# A helical minibinder against a DUF1492 domain-containing protein

The starting design, a 76-residue minibinder, lay with its second and third helices along a largely helical face of its target, a DUF1492 domain-containing protein. All structures and binding changes described here were computed, with nothing measured at the bench.

Target sequence: MNAKEYLKQAFYLDKRINSKLEQVESLNALATKATSTLSDMPKSPNRGPSKLEDTIVKIIDLQEEINRDIDNLVDLKKEIANSIFELKDKEEQTVLEKRYLCFNTWEQIAVDMNYSIQYCFNVHRNALGKISIPIKSM

Starting binder sequence: GKEERELARKIKKLIAKIFAAEDDDEKAANEIYADLREILEAIKKVEGPAKEMLLAMLQEAAGLFREFKKRYRKAR

Modelled complex:
């Protein structure tokens, strides 16, 4: 695993949490429509409590996954933050923190720090060359 | 019946707990999930027309908990 892949782990997990939150929203909408349809229109005999129950089971199972993923994200961000803190250059620390812990775009980082985008890339490249990656079993 | 009314009361208490929880309260987040699961397992055993009402109430609580988790994530 190279340094960039290591640092992007929190971003990937964050996106996975977002995806699961969207799935919960979709399942909630499905459950709401199933309840409304039962009151308004004749439908297949498989509508009602069995369909709603199955959907709610999926929602609650996803809630547990999201809970674990959030806890894992907090731990992962702490690990990444520790690796970034070991850099001696404060400018490099700040660019990596904004990119990999705050999930800012390069454009936002450039605005925030009053840099050109190219300078942000230069600082990023130098920081990646210096950062120590924790060694772990696969 | 009596059991169904007790489950409805438990869901209402859970909803109140979700609204009362502070955004960064990890203990509350874990308790709310455990309560959701416990109530779901009890509703699975319910038969008759009250089951659909209880499931709809639990869906509302789960939806509110989803909104809480959005704030919980930001607060950390």
């Amino acid at each position: 695993m190279n340094a960039k892949e290591y640092l992007k782990q929190a971003f990937y997990l964050d996106k996975r949490i977002n995806s699961k939150l969207e799935q919960v929203e979709s399942l909630n909408a499905l459950a709401t429509k199933a309840t409304s349809t039962l009151s308004d229109m004749p439908k297949s005999p498989n509508r009602g409590p069995s369909k709603l129950e199955d959907t709610i089971v999926k929602i609650i199972d996803l809630q547990e996954e999201i809970n674990r993923d959030i806890d894992n994200l907090v731990d992962l961000k702490k690990e990444i933050a520790n690796s970034i803190f070991e850099l001696k250059d404060k400018e490099e620390q700040t660019v990596l923190e904004k990119r990999y812990l705050c999930f800012n775009t390069w454009e936002q980082i450039a605005v925030d720090m009053n840099y050109s985008i190219q300078y942000c890339f230069n600082v990023h490249r130098n920081a990646l060359g210096k950062i120590s990656i924790p060694i772990k079993s696969m | 019946g009596k059991e169904e009314r007790e489950l409805a009361r438990k869901i209402k208490k859970l909803i109140a707990k979700i609204f009362a929880a502070e955004d960064d309260d990890e203990k509350a987040a874990n308790e709310i999930y455990a309560d959701l699961r416990e109530i779901l397992e009890a509703i699975k055993k319910v038969e008759g027309p009250a089951k659909e009402m209880l499931l709809a109430m639990l869906q509302e609580a789960a939806g509110l908990f989803r909104e809480f988790k959005k704030r919980y994530r930001k607060a950390r």

At one end of the interface, binder Leu40, Leu55 and Leu58 covered a hydrophobic patch formed by target Leu52, Ile56, Val57 and Ile60, with salt bridges to target Glu53 and Asp61 alongside. In the middle, both binder helices met the target's polar Gln63, Glu64 and Asn67. Toward the other end, binder Arg66 and Arg73 paired with target Glu25 and Asp14, while the binder's C-terminal stretch rested on target Ile17, Ile70 and Val74.

## The hydrophobic patch and its surroundings

The first candidate combined L55M and Y72G. Binder Leu55 had nestled among target Leu52, Glu53 and Ile56, and Tyr72 had leaned on target Ile70. Predicted affinity decreased, and the binder could not be placed reliably. A more flexible side chain at one site and a helix-destabilizing glycine at the other could each have contributed. The starting design remained the current lead.

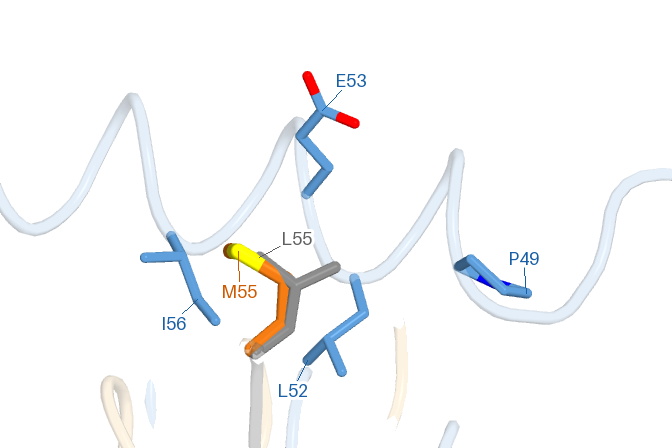
L55M superimposed on the earlier pose near target Pro49, Leu52, Glu53 and Ile56, with the old side chain gray, the new one orange and target residues blue. Only one of the repeated predictions is pictured each time, with dashes for its possible hydrogen bonds; the text goes by what most predictions agree on, which may be fewer bonds.

L55R changed the same leucine, together with F65D at a binder phenylalanine that only grazed target Gln63. Predicted affinity was essentially unchanged. The binder sat differently, however, and neither new residue kept a consistent target contact, so this said little about whether the original patch could accept a charge. Neither substitution was kept.

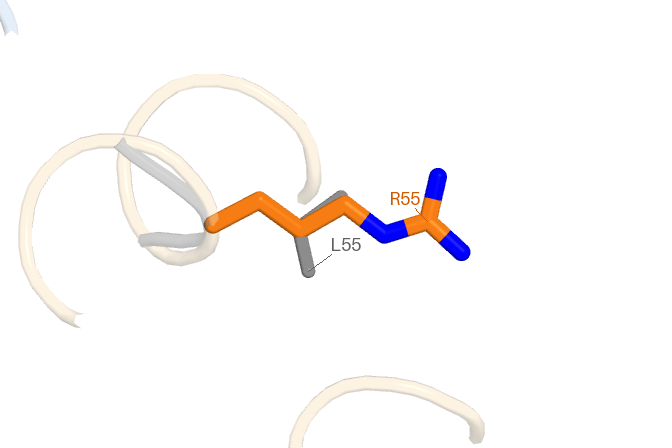
L55R with the old binder superimposed on the new pose, where no target residue is near enough to draw.

Next came Y33K with G63Q. Binder Tyr33 had lain against target Glu64 and hydrogen-bonded to it, while Gly63 just brushed target Asn28. The pair had no appreciable effect on predicted binding and was set aside. Lys33 lay along target Glu64 and Asn67 without forming a salt bridge, and the new glutamine found no lasting partner. Binder Arg66 also lost its hydrogen bond to the backbone of target Leu21.

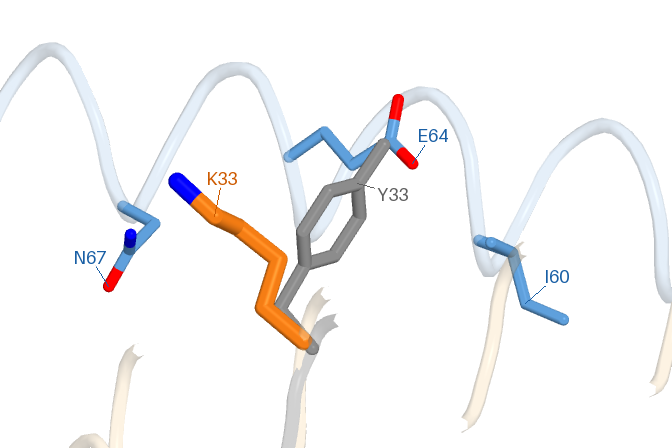
Y33K beside target Ile60, Glu64 and Asn67.

L58F and R76V replaced the binder leucine on target Ile60 and the terminal arginine on target Val74. Together they were predicted to weaken binding, and no dependable arrangement of the complex emerged. The phenyl ring may have been too bulky for the leucine's place, although its effect could not be separated from the loss of the arginine.

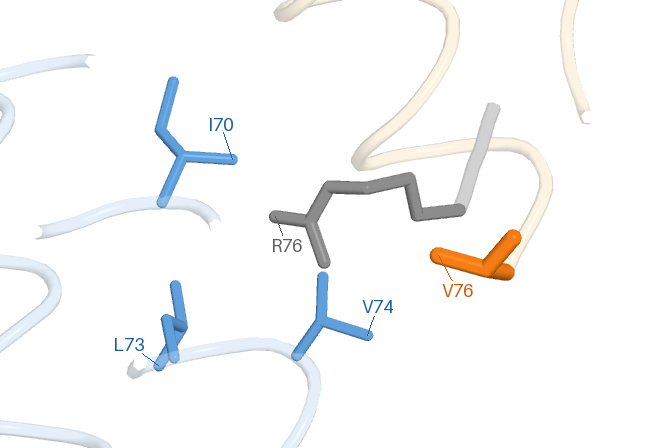
R76V with target Ile70, Leu73 and Val74.

Another candidate paired N30L with L55M, altering the binder asparagine that hydrogen-bonded to target Asn67 and, again, the leucine over target Leu52 and Ile56. Predicted affinity fell, leaving the binder's position uncertain. A leucine side chain cannot supply that hydrogen bond, but the methionine was an equally plausible cause.

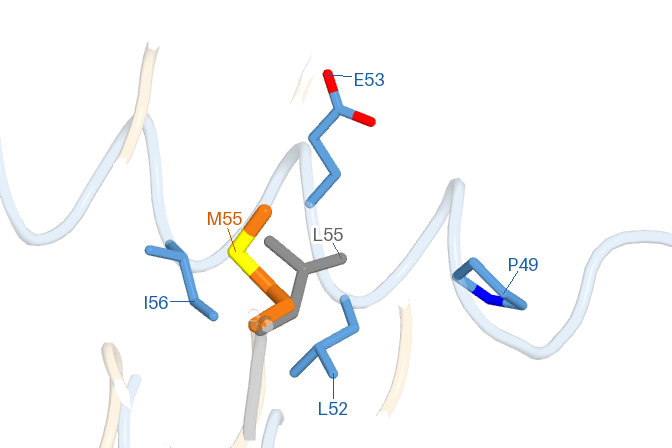
L55M overlaid on the earlier pose, among target Pro49, Leu52, Glu53 and Ile56.

R37A and K44I exchanged two basic residues on the binder's second helix. Arg37 had formed a salt bridge with target Asp61, whereas Lys44 only skimmed target Glu53 and Val57. This candidate was predicted to weaken binding. There was no trustworthy pose to inspect, but removing positive charge opposite an acidic stretch of the target was a likely cost.

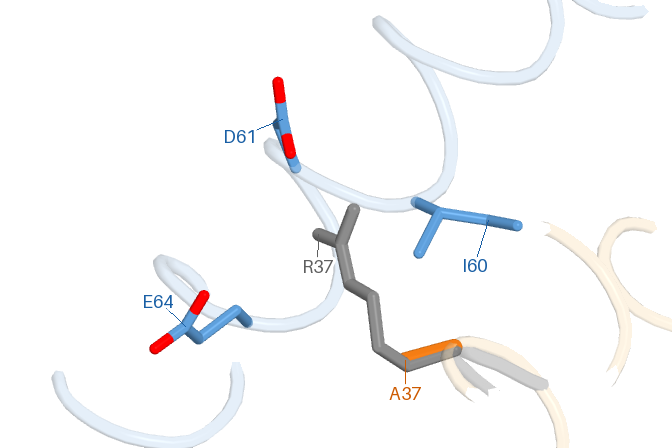
R37A placed on the earlier pose, facing target Ile60, Asp61 and Glu64.

E52W was then tried with L55M. Binder Glu52 had made glancing contact with target Thr35, Leu38, Pro49 and Leu52, next to the patch occupied by Leu55. Predicted affinity decreased, and the docking became unreliable. Each candidate carrying Met55 had now fared worse, which cast suspicion on it, though it always came with a second substitution.

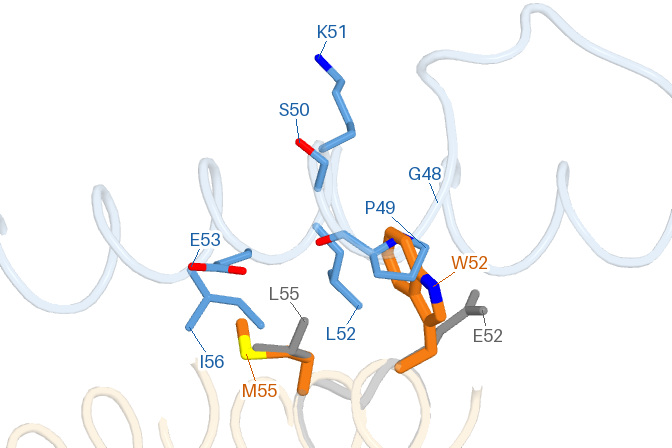
E52W and L55M on the earlier pose, beside the target stretch from Gly48 to Glu53 and Ile56.

## The central polar band and its flanks

L55E came with Q59R. A helical turn beyond Leu55, binder Gln59 had touched target Ala31 and Ile56 and hydrogen-bonded to target Thr32 and the Asn28 backbone. The substitutions were predicted to weaken binding, with no settled placement for the binder. Both would have brought charge close to target Ile56, where shedding water was probably costly.

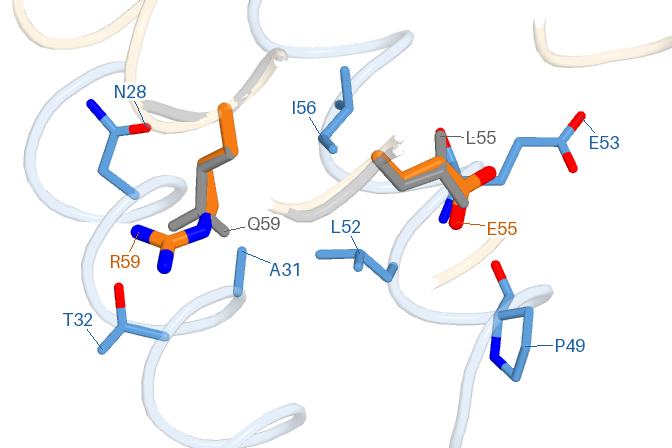
Q59R and L55E overlaid on the earlier pose, with target residues including Asn28, Ala31, Thr32, Leu52, Glu53 and Ile56.

Y33R and L36V changed the binder tyrosine on target Glu64 and a leucine at the fringe of target Ile60. A decrease in predicted affinity followed, and the complex was too uncertain to reveal new contacts. As with lysine, a positive charge near target Glu64 brought no evident reward. Valine's poor fit to helices might also have mattered.

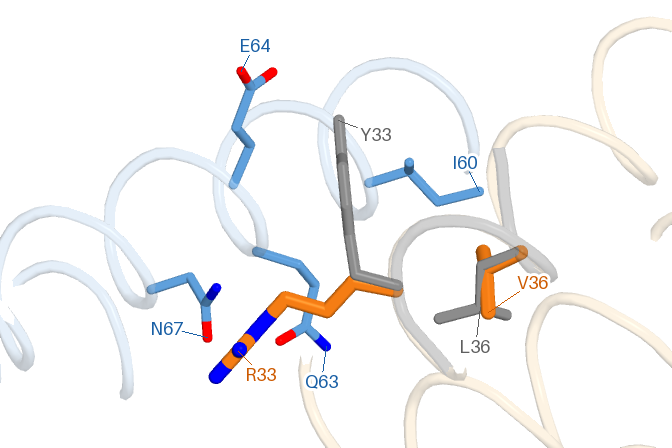
Y33R and L36V set on the earlier pose, opposite target Ile60, Gln63, Glu64 and Asn67.

In the Q59E and Y72L candidate, the binder residues replaced were the glutamine bonded to target Asn28 and Thr32 and the tyrosine on target Ile70. Predicted affinity dropped, and no convincing binding mode was found. Glutamate has nearly glutamine's shape but cannot donate a hydrogen bond to a backbone carbonyl. That, its charge or the change at position 72 could have been responsible.

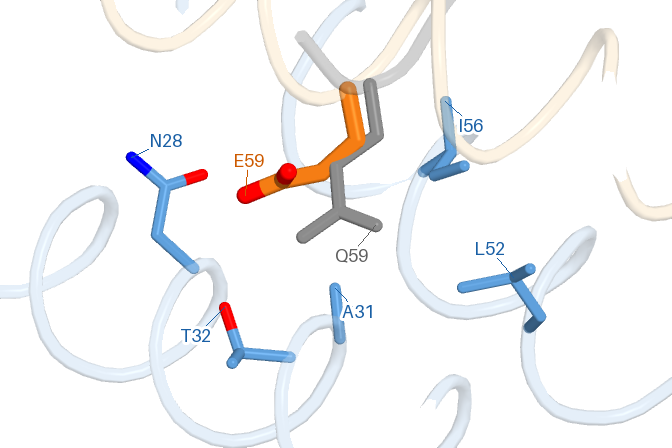
Q59E among target Asn28, Ala31, Thr32, Leu52 and Ile56.

L58Q was combined with R66E. Binder Leu58 had covered target Ile60, and Arg66 had stretched over target Leu21 and Val24 to pair with Glu25. Predicted affinity stayed about level. The binder adopted another orientation in which neither new side chain consistently engaged the target, so the old contacts were not shown to be dispensable in the original one. The pair was not retained.

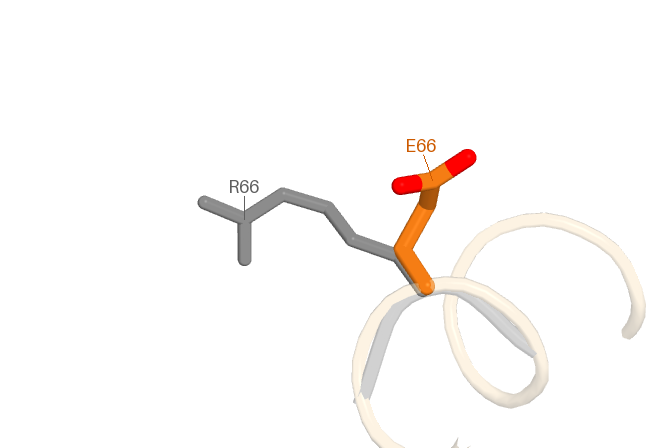
R66E with the old binder overlaid on the new pose and no target residue within drawing distance.

R37F and K69E replaced the binder arginine paired with target Asp61 and the lysine that hydrogen-bonded to target Asn67 and lay against Ile70. They were predicted to weaken binding, and the binder's placement was unresolved. Losing the salt bridge or adding negative charge near an already acidic face could have explained it. The starting design was still the current lead.

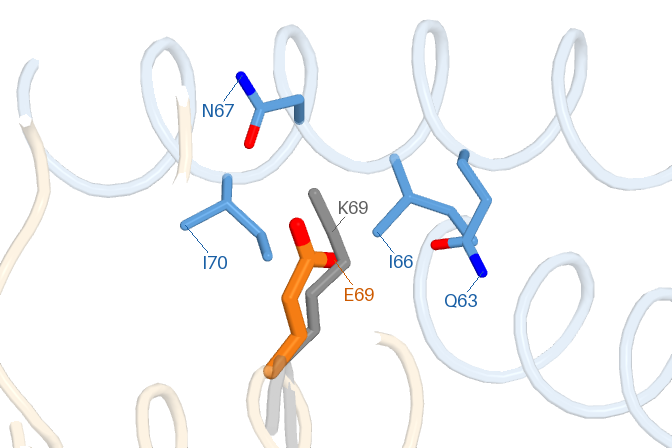
K69E superimposed on the earlier pose, near target Gln63, Ile66, Asn67 and Ile70.

Y33L, on its own, replaced the binder tyrosine that touched and hydrogen-bonded to target Glu64. Predicted affinity increased greatly, and this candidate became the current lead. Leu33 gave up the hydrogen bond and settled against target Gln63, Glu64 and Asn67. Polar side chains have carbon stems too, and a compact, helix-favoring leucine probably fitted against these better than tyrosine or the long, charged lysine and arginine.

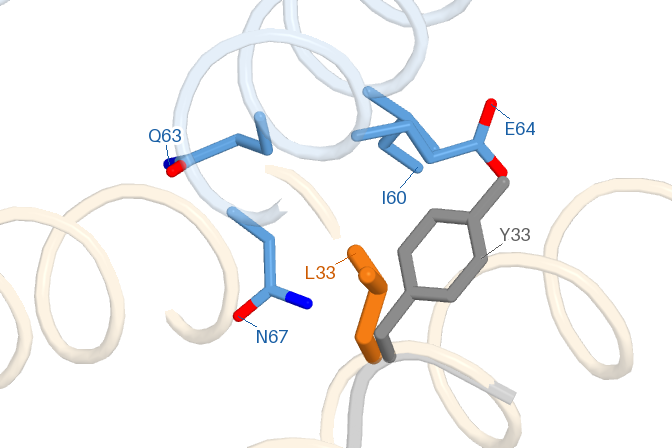
Y33L with target Ile60, Gln63, Glu64 and Asn67.

On that background, L40V shortened a binder side chain that had spanned target Val57 and Ile60. There was little change in predicted affinity, and Leu40 was kept. Val40 reached only Ile60, which binder Leu58 no longer touched. Meanwhile binder Lys44 met target Glu53 and binder Tyr72 hydrogen-bonded to target Asp71, perhaps offsetting those losses.

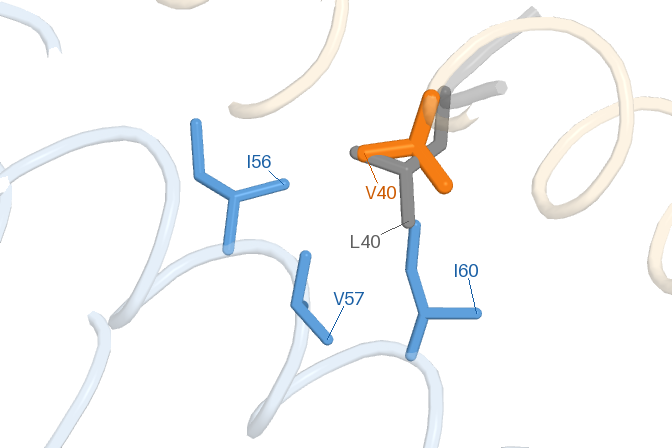
L40V opposite target Ile56, Val57 and Ile60.

## Along the binder's third helix and the adjoining face of its second

Q59S and R73K were introduced together. Binder Gln59 had reached target Asn28, Ala31, Thr32 and Ile56, while Arg73 had bonded to target Asp14 and Asn18 and lain across Ile17 and Ile70. The pair was predicted to strengthen binding by a wide margin and joined Y33L in the current lead.

Ser59 stayed against target Ile56, with a backbone hydrogen bond to target Asn28. Lys73 preserved the Asp14 salt bridge, the Asn18 hydrogen bond and both isoleucine contacts, and added target Leu73. Elsewhere, the backbone of binder Ala29 replaced Asn30 as a partner for target Asn67, and binder Arg37 met target Ile60 as Leu58 left it. Smaller side chains may have let the helices seat more comfortably, but neither substitution could be credited alone.

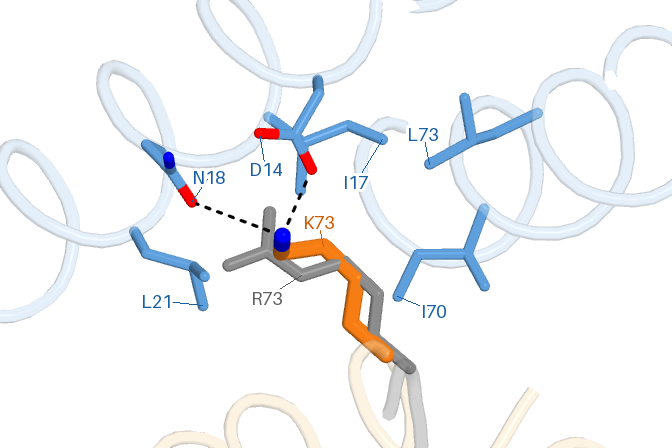
R73K among target Asp14, Ile17, Asn18, Leu21, Ile70 and Leu73.

R66N and K69L followed. In the current lead, binder Arg66 lay over target Leu21 and Val24 and paired with Glu25, while Lys69 hydrogen-bonded to target Gln63 and Asn67 and touched Ile66. Predicted affinity increased, so both were carried forward.

Asn66 hydrogen-bonded to the target's Leu21 backbone and Gln63 while still touching Val24, and Leu69 rested on target Gln63 and Ile66. Binder Asn30 regained its bond to target Asn67. Binder Lys70 met target Glu25, although binder Glu67 also brought a like charge near it. A short polar bridge beside a hydrophobic contact may have outweighed the lost salt bridge, with each substitution's share unknown.

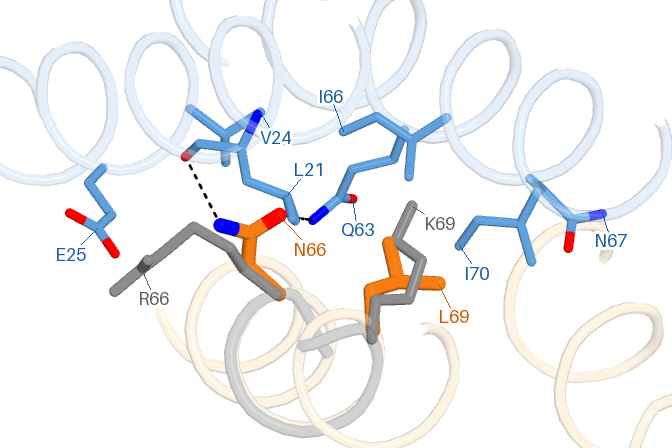
R66N and K69L with target Leu21, Val24, Glu25, Gln63, Ile66, Asn67 and Ile70.

L36F enlarged a binder leucine that by now sat against target Ile60. Predicted affinity held roughly steady, and the current lead stood. Phe36 touched the same isoleucine, while binder Lys70 lost its close contact with target Glu25. The larger ring apparently found no additional surface worth covering.

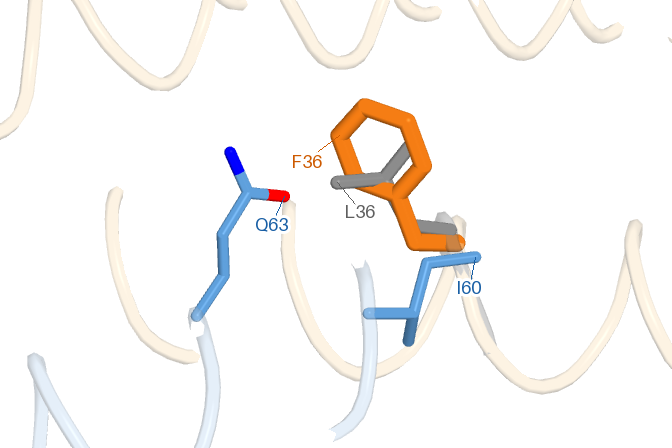
L36F next to target Ile60 and Gln63.

A56V and K73N changed a binder alanine that scarcely reached target Thr35 and Leu52, and the lysine engaging target Asp14, Ile17, Asn18 and Ile70. The combination was predicted neither to strengthen nor to weaken binding appreciably, and was not adopted. Val56 made fuller contact with target Thr35. Asn73 hydrogen-bonded to target Asp14 and kept Ile70 but lacked the salt bridge, so a gain and a loss may have cancelled.

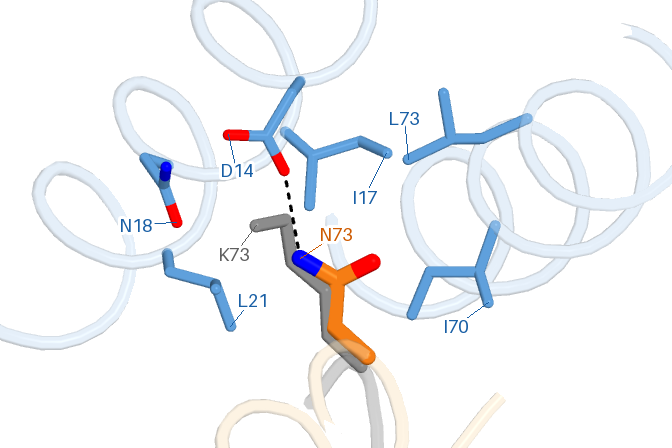
K73N facing target Asp14, Ile17, Asn18, Leu21, Ile70 and Leu73.

L36K and Y72Q replaced the binder residues resting on target Ile60 and Ile70, respectively. Predicted affinity was much the same, so the current lead was retained. Lys36 stayed against Ile60, presumably through its carbon stem, and hydrogen-bonded to target Gln63. Gln72 only brushed target Asn67, but binder Leu69 now reached Ile70, possibly covering for the tyrosine.

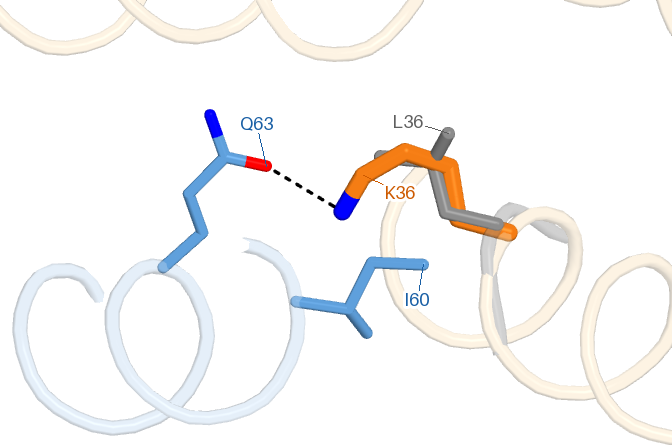
L36K alongside target Ile60 and Gln63.

## The interface as a whole

The best design carried Y33L, Q59S, R66N, K69L and R73K. Its predicted affinity was far above that of the starting design, and its interface was modelled with confidence.

Final binder sequence: GKEERELARKIKKLIAKIFAAEDDDEKAANEILADLREILEAIKKVEGPAKEMLLAMLSEAAGLFNEFLKRYKKAR

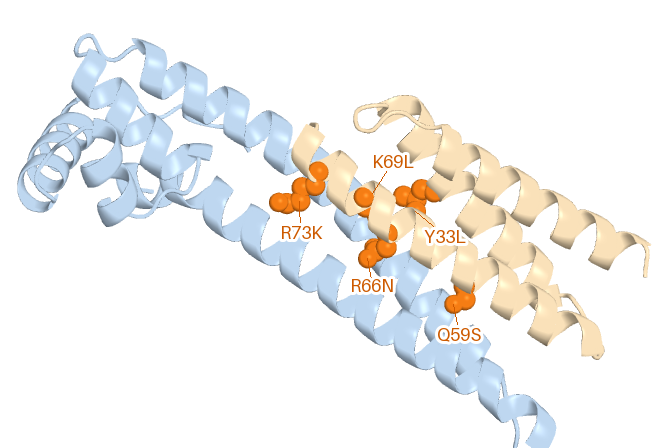
The whole final complex, with the target pale blue, the binder pale orange and the side chains that differ from the start as orange spheres.

The predictions favored a binder that covered target Leu52, Ile56, Val57 and Ile60 with aliphatic side chains, here leucines at positions 36, 40, 55 and 58. Valine was tolerated at 40, and phenylalanine or lysine at 36, whereas every candidate altering 55 or 58 either lost predicted affinity or shifted pose. Basic residues suited the acidic rim, with binder Arg37 pairing with target Asp61 and Glu64, and binder Lys51 with target Glu53.

In the middle, the clearest preference was for leucine at binder position 33, against target Gln63, Glu64 and Asn67. On the evidence of paired substitutions, the predictions also favored a small, neutral serine at 59, a short hydrogen-bonding asparagine at 66, leucine at 69, and lysine at 73 reaching across the target's isoleucines to Asp14. Asparagine at 73 and glutamine at 72 were each tolerated alongside another change.

The choices to avoid were less certain, since all came in pairs. The predictions disfavored binders with methionine or glutamate at 55, phenylalanine at 58, either charge at 59, glutamate at 69, or a nonpolar residue in place of Arg37.